# Editing a nanobody against a SnoaL-like domain-containing protein

The starting design was a 115-residue nanobody modeled against a SnoaL-like domain-containing protein. All structures and binding effects described here were predicted, not measured.

Target sequence: MQQFRQAVEANDHDAMAATLAEDVVFSSPVAFKPYRGKELTAAILRAVTRVFEDLRYVKTVEDIGGRDHVLFFETRIDDVTVHGCDILHLNSDGLIDNFTVMVRPLSAAQALSKAMATEFAAEMGSMASEEKQDKQ

Starting nanobody: QVQLVESGGGLVQAGGSLRLSCAASGFTDGPPYEYWYRQAPGKEREWVAAIISEGGHTEYADSVKGRFTISRDNAKNTVYLQMNSLKPEDTAVYYCYVLYDGQYWGQGTQVTVSA

Here is the predicted structure of the unmutated complex.
């Protein structure tokens, strides 16, 4: 999954969104219910790029068919070390239609949940203002 | 389906208090993320407060810290925003928002703070 990794390393939000299928299902490491749709998933990814500091991809695993990719990363939230992985499934168009994130240890998941509460809120405020104009 | 209904808005003098409620229905499994937002005329909708139901962690925008308190009554499936020391700058439509298996917005409740 070279395009997604390159977009993340470049902090290029538009390029990250371009790798997502319209019907992508995103499973957060800190919420039980998965989220559906490219717009919401892209907003989550934008928020997390403001939360993660010094992110590095340290290992990549790909299945033989090249449809499933696991990108292992190490990052930091303030002084909390985060180890995690992005588990990506590609559809027949090469777009991500299933996106699962897992993190360790427990303190990393707790730090992520706390930091995301504020950063995701900023994304939703901007989206909600545009959506309200359209609801008339 | 998840539905959100805000109440408790009104007209109040500067320095006064109001308590907003957001009654929710339709959550069957797993905790949601719950937020209050507000939107003043001619401005973008802005985040005010968040509560993470699991663990009860709360966060606030800088402009309301120390004055507003978000809380949740799990038995009533209701989120509250206690607003103290209100200022004219707090005048806005206040919306509850829930991130669960998608995004859900209430219809909004007007808060007007007179000088």
């Amino acid at each position: 999954m070279q395009q997604f990794r390159q977009a993340v390393e470049a902090n290029d939000h538009d390029a990250m969104a371009a790798t997502l299928a319209e019907d992508v299902v995103f499973s957060s490491p800190v919420a039980f219910k998965p989220y559906r749709g490219k717009e919401l998933t892209a907003a989550i990814l934008r928020a997390v790029t403001r939360v993660f500091e010094d992110l590095r991809y340290v290992k990549t695993v790909e299945d033989i068919g090249g449809r499933d990719h696991v990108l292992f990363f190490e990052t930091r939230i303030d002084d909390v070390t985060v180890h995690g992985c992005d588990i990506l499934h590609l559809n027949s168009d090469g777009l991500i239609d299933n996106f699962t994130v897992m993190v360790r240890p427990l303190s990393a998941a707790q730090a992520l949940s706390k930091a995301m509460a504020t950063e995701f809120a900023a994304e939703m405020g901007s989206m909600a203002s545009e959506e309200k104009q359209d609801k008339q | 389906q998840v539905q959100l209904v805000e109440s408790g808005g009104g007209l109040v003098q500067a320095g006064g208090s109001l308590r907003l409620s957001c009654a929710a229905s339709g959550f069957t499994d797993g905790p949601p993320y719950e937020y209050w937002y507000r939107q003043a005329p001619g401005k973008e909708r802005e985040w005010v407060a968040a509560i993470i139901s699991e663990g009860g962690h709360t966060e606030y925008a800088d402009s309301v810290k120390g004055r507003f308190t978000i809380s949740r009554d799990n038995a009533k499936n209701t989120v509250y925003l206690q607003m103290n020391s209100l200022k004219p700058e707090d005048t806005a439509v206040y919306y509850c928002y829930v991130l669960y298996d998608g995004q859900y917005w209430g219809q909004g409740t007007q808060v007007t703070v007179s000088a």

Residues are numbered sequentially along each chain, not by an antibody scheme.

The nanobody lay along a helical stretch of the target. Its CDR2 residues I52, H57 and E59 met target A117, K114 and T118, respectively, while binder Y35, Y37 and W47 gathered around target A121. In CDR3, Y97 and L99 covered a hydrophobic patch formed by target Y35, L40, F120 and M124. On a neighboring loop, target K33 rested against binder Y100 and D101 and made a salt bridge with binder D29.

Each round edited the incumbent, meaning the best design so far, and was judged against it.

## Round 1: Y33V, L99E and Y100W

The predicted binding outlook for Y33V, L99E and Y100W was strongly negative. Binder L99 had sat against target Y35, L40 and F120, binder Y100 had met target K33, and binder Y33 had grazed target V30, A31 and S113. The variant could not be placed reliably. Burying a carboxylate in the hydrophobic patch was a plausible cause, though not an isolated one.

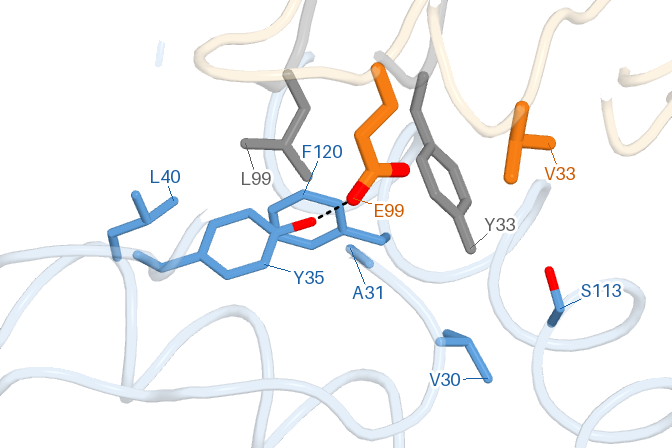
L99E and Y33V near target V30, A31, Y35, L40, S113 and F120, with old side chains gray, new ones orange and target residues blue. The close-ups each come from a single predicted structure, whose polar contacts are dashed; the text counts only contacts that most of the models share.

## Round 2: I52D

In models of the complex, the I52D variant bound far less favorably than the incumbent. Isoleucine had rested on target A117, and with aspartate no dependable binding arrangement emerged. An alanine methyl group offers a charge nothing in exchange for lost water, so this position probably needed a nonpolar side chain.

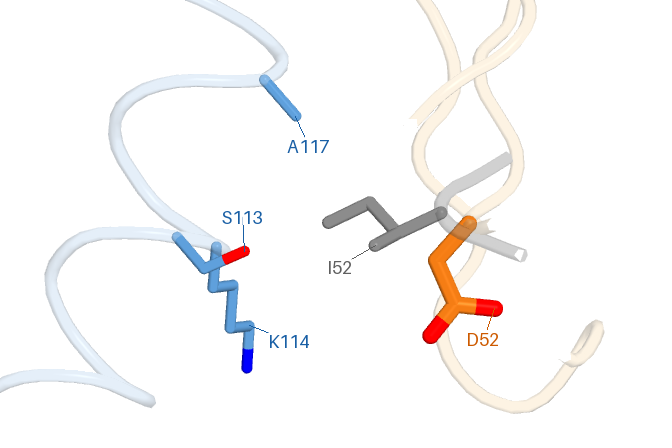
I52D laid onto the incumbent's pose, beside target S113, K114 and A117.

## Round 3: Y100G and D101L

Y100G with D101L left the nanobody a much weaker binder in the prediction. Both original residues had leaned on target K33, and the variant's placement was uncertain. Glycine removed a ring that could support the lysine and may have loosened CDR3, while leucine removed a complementary charge. Either edit could have been responsible.

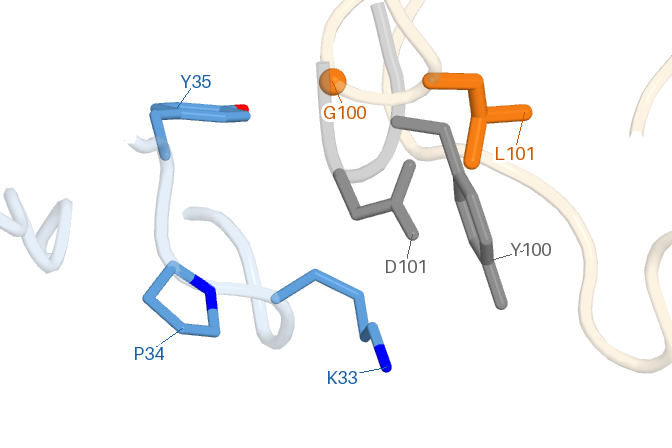
D101L and Y100G laid onto the incumbent's pose, beside target K33, P34 and Y35.

## Round 4: I52Y, E59Q and D101F

When I52Y, E59Q and D101F were modeled, the complex was greatly destabilized. The original residues had contacted target A117, T118 and K33, respectively, but there was no trustworthy pose from which to read new contacts. Tyrosine may have crowded the helix, although losing acidic side chains near a lysine-bearing surface could also have mattered.

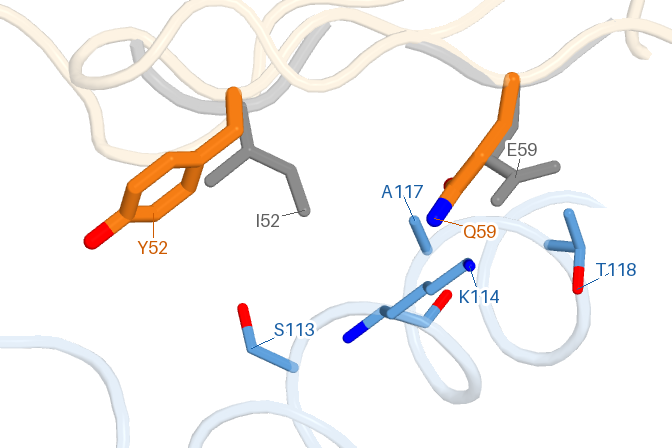
I52Y and E59Q superimposed on the incumbent's pose, with target S113, K114, A117 and T118.

## Round 5: Y33T and Y35L

Against the target, Y33T with Y35L made for a far worse predicted binder. Binder Y33 had only skimmed the surface, whereas binder Y35 had lain against target A121. Without these rings, the nanobody found no convincing pose. Shorter side chains may have been unable to reach the small residues on this helix face. The starting design remained the incumbent.

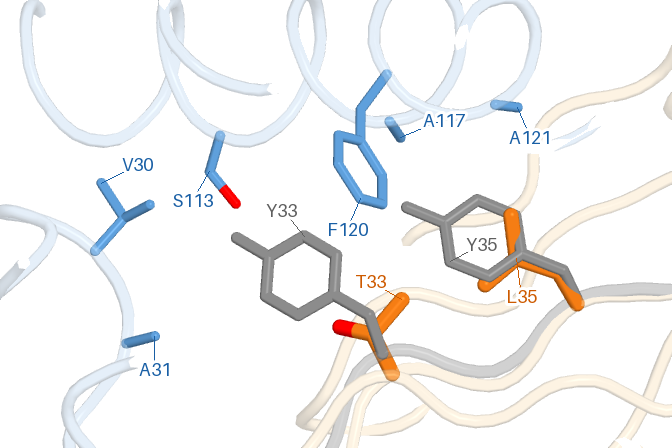
Y33T and Y35L laid onto the incumbent's pose, near target V30, S113, A117 and A121.

## Round 6: G55V

G55V, when placed in the incumbent, seemed favorable to predicted binding. Glycine had made no lasting contact, and valine lightly touched target S113. A little added surface or a stiffer CDR2 may have helped, but so faint a contact did not fully explain the gain. G55V was carried forward.

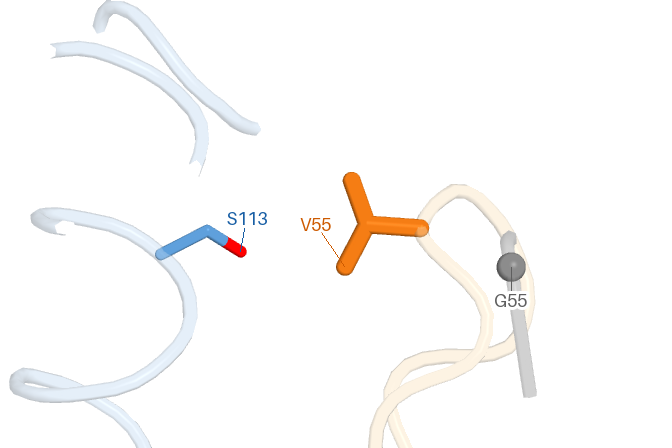
G55V beside target S113.

## Round 7: P32N and E59P

The computed binding outlook for P32N with E59P was positive. Binder N32 reached target A31, where proline had made no stable contact, and binder P59 settled onto target T118, which glutamate had only brushed.

Nearby, binder Y33 gained a hydrogen bond to the backbone of target S113, and binder V55 met target K114. The salt bridge from binder D29 to target K33 disappeared, suggesting that a closer fit could outweigh a charge pair. Both edits were kept, their separate contributions unknown.

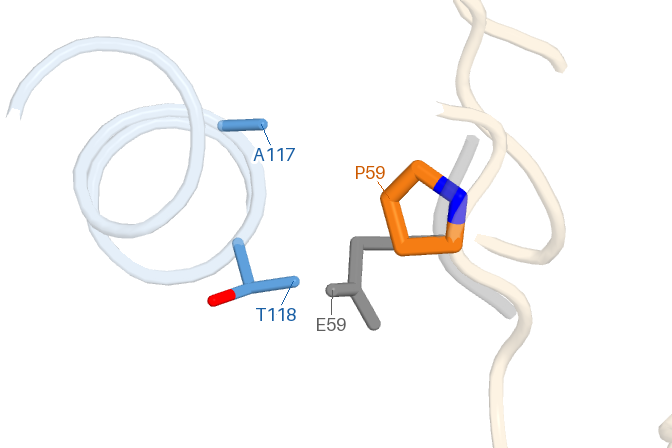
E59P beside target A117 and T118.

## Round 8: Y35F, P59S and L99R

In the modeled complex, the Y35F, P59S and L99R variant bound far less favorably than the incumbent. No reliable pose remained. Phenylalanine lacked the hydroxyl with which binder Y35 had by now bonded to the backbone of target A117, and serine offered target T118 less nonpolar surface. Arginine brought charge to the patch around target L40 and F120. Any of these could have hurt.

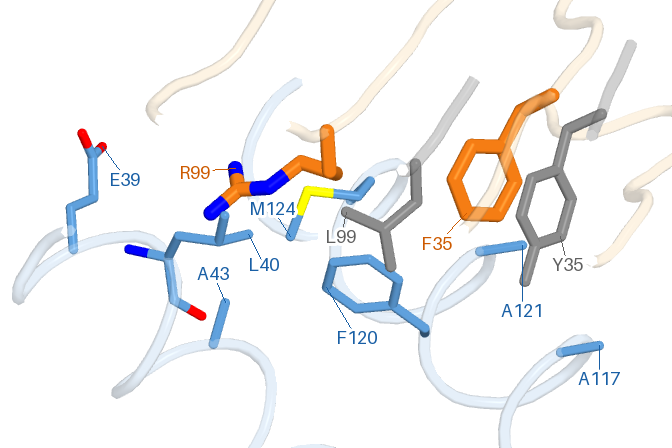
L99R and Y35F among target L40, A117, F120, A121 and M124.

## Round 9: I52V and H57Y

I52V with H57Y left the nanobody a stronger predicted binder. Isoleucine had pressed on target A117, while the smaller valine only grazed it and target S113. Tyrosine preserved histidine's contact with target K114, and binder Y33 gained contact with target V30.

Trimming position 52 may have let its neighbors settle closer, or the larger ring may have better covered the lysine's hydrocarbon stem. The pair entered the incumbent together.

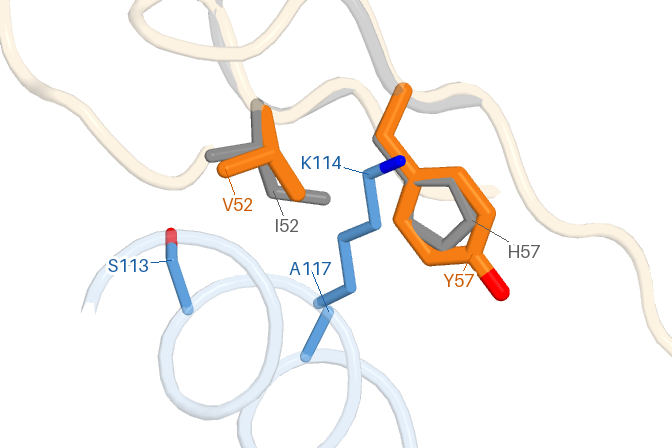
I52V and H57Y facing target S113, K114 and A117.

## Round 10: Y33A and Y100H

When Y33A and Y100H were modeled, the complex was severely destabilized. Binder Y33 had touched target V30 and A117 and hydrogen-bonded to target S113, whereas alanine held no persistent contact. Histidine still met target K33, so the missing ring at position 33 was the likelier cause. The salt bridge from binder D29 to target K33 returned without rescuing the variant.

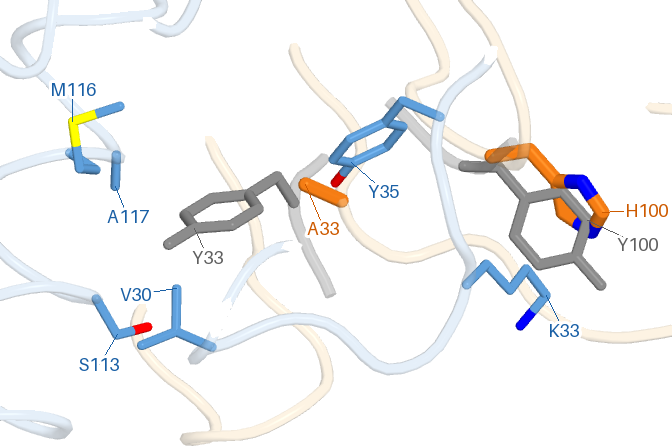
Y33A and Y100H with target V30, K33, S113 and A117.

## Round 11: D29G, Y35S and Y100F

D29G, Y35S and Y100F made for a much worse binder in the prediction. Serine lost binder Y35's hydrogen bond to the backbone of target A117, along with its fit against A117 and A121. Glycine gave up only glancing contacts with target F32 and K33, and phenylalanine stayed on K33. This pointed toward Y35S, although the contacts of binder N32 and Y33 also rearranged.

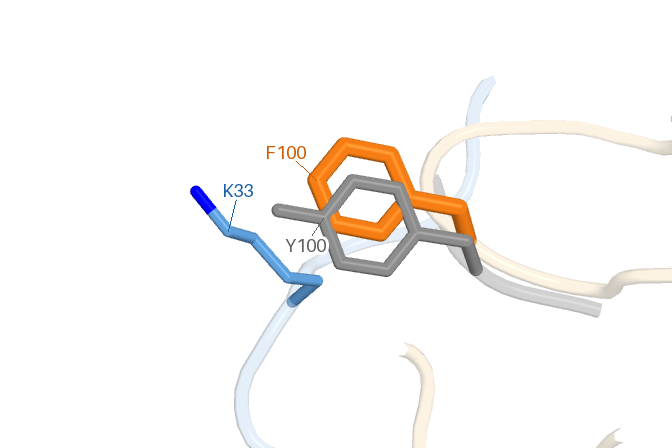
Y100F beside target K33.

## Round 12: L99M

L99M, when placed in the incumbent, seemed about neutral for predicted binding. Methionine touched target Y35, L40 and F120 just as leucine had, consistent with a patch that accepted either medium-sized hydrophobic chain. Elsewhere, binder R45 came near the similarly charged target K132. With no clear gain, the incumbent kept leucine.

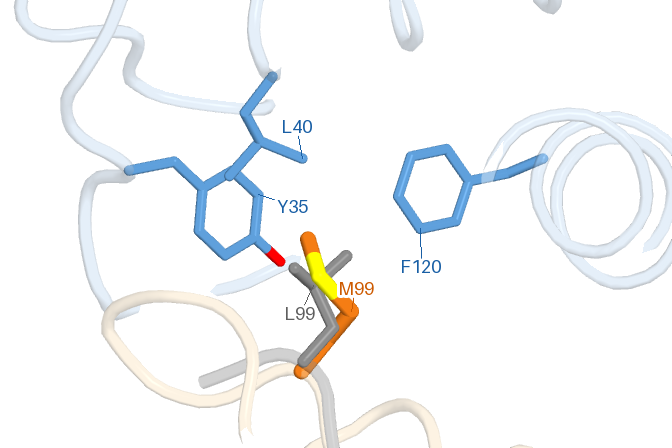
L99M against target Y35, L40 and F120.

## Round 13: Y35W, Y57F and L99Y

The predicted binding outlook for Y35W, Y57F and L99Y was sharply negative. Tryptophan retained a hydrogen bond to the backbone of target A117, and phenylalanine still met target K114. Tyrosine at binder position 99, however, kept target L40 while losing target Y35 and F120.

The nanobody shifted, and its N32 and Y33 lost their contacts with target V30. Extra bulk at binder position 35 or 99 may have displaced it.

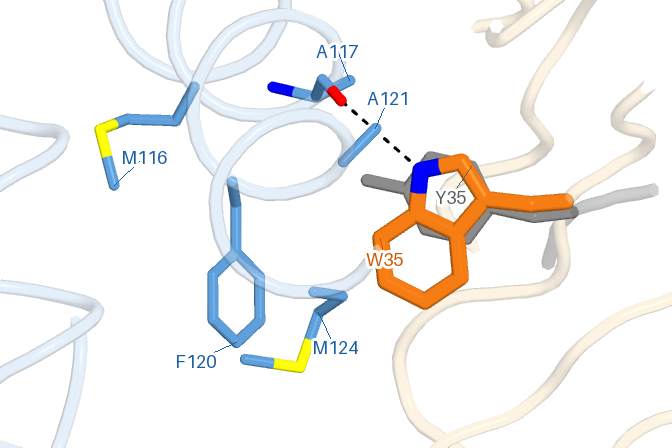
Y35W near target M116, A117, F120, A121 and M124.

## Round 14: Y97L, L99M and G102E

In models of the complex, the Y97L, L99M and G102E variant bound more favorably than the incumbent. Where glycine had only brushed target Y35 and L40, binder E102 formed a salt bridge with target R36. Binder L97 kept target M124 but released F120, while binder M99 added M124 to leucine's former contacts.

Binder N32 and Y33 also gained contacts, including target S113 and M116, respectively, as the framework lost some at target G125 and S129. Since L99M alone had been neutral, the gain probably involved the salt bridge or joint repacking of positions 97 and 99. All three edits were carried forward.

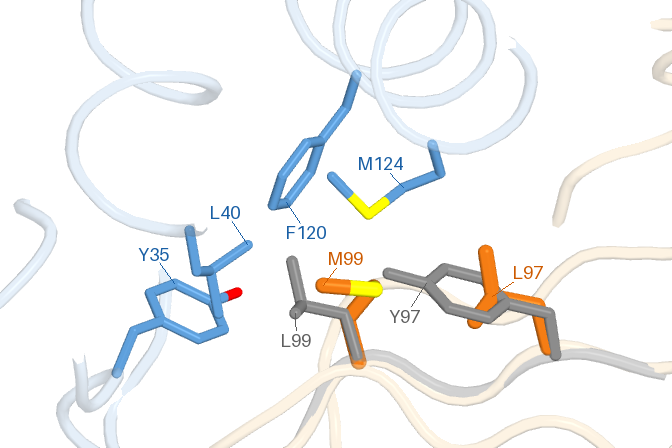
L99M and Y97L against target Y35, L40, F120 and M124.

## Round 15: D29Q and Y100R

D29Q with Y100R left the nanobody a weaker predicted binder. Glutamine touched target F32 as aspartate had. Arginine still lay against target K33, but now put positive charge beside positive charge, making repulsion a reasonable explanation. Binder N32 and Y33 also lost hydrogen bonding to the side chain of target S113. Neither edit was kept.

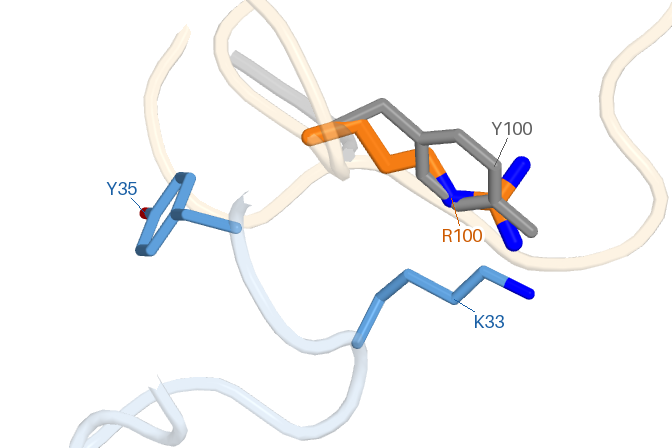
Y100R near target K33 and Y35.

## Round 16: E54L and L97Y

When E54L and L97Y were modeled, the complex was destabilized. Leucine rested on target V30, which glutamate had scarcely reached, and the restored tyrosine regained target F120. Framework contacts with target G125 and S129 returned too.

However, binder Y33 lost target M116 and F120, and binder V55 lost target S113. The local gains may have come at the expense of a better fit around binder Y33. The incumbent stood.

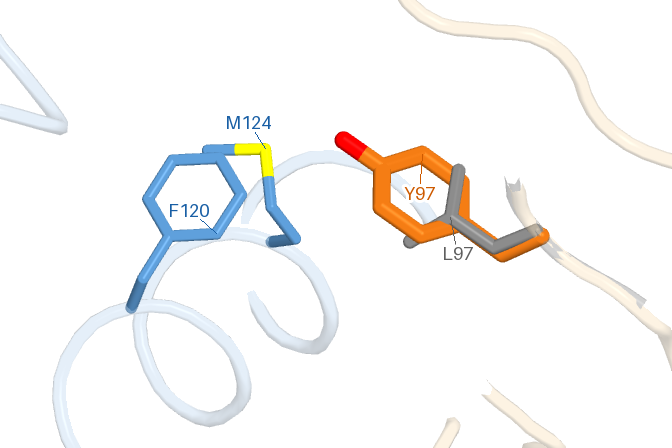
L97Y beside target F120 and M124.

## The final design

The best design came from round 14 and carried P32N, I52V, G55V, H57Y, E59P, Y97L, L99M and G102E. It was predicted to bind far better than the starting nanobody, with a confidently modeled interface.

Final nanobody: QVQLVESGGGLVQAGGSLRLSCAASGFTDGPNYEYWYRQAPGKEREWVAAIVSEVGYTPYADSVKGRFTISRDNAKNTVYLQMNSLKPEDTAVYYCLVMYDEQYWGQGTQVTVSA

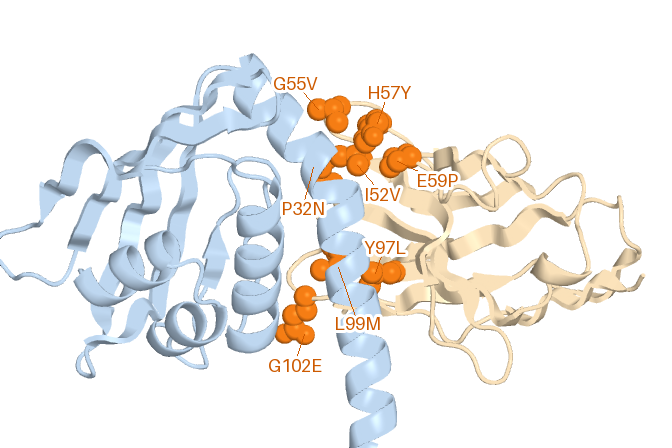
The whole final complex, with the target pale blue, the binder pale orange and the side chains that differ from the start as orange spheres.

## What this target wants from a binder

The predictions favored tyrosines at binder positions 33 and 35, where rings could cover the target helix while hydroxyls bonded to its backbone at S113 and A117. Binder Y37 and W47 continued this surface around target A121. In and around CDR2, the favored combination was compact nonpolar residues at 52 and 55, tyrosine at 57 against target K114, and proline at 59. Binder N32 added hydrogen bonds to target V30 and S113.

In CDR3, the models favored leucine or methionine at 99 for the patch around target L40 and F120. They also favored leucine at 97 together with glutamate at 102, opposite target R36, while binder Y100 and D101 stayed beside target K33.

The clearest thing to avoid was aspartate at binder position 52. Charge or a large ring at 99, positive charge at 100, and smaller side chains at 33 or 35 also accompanied weaker predicted binding, though only in combination with other edits. Overall, the predictions favored preserving the close fit of the binder's central tyrosines over recovering contacts at the edge of the interface.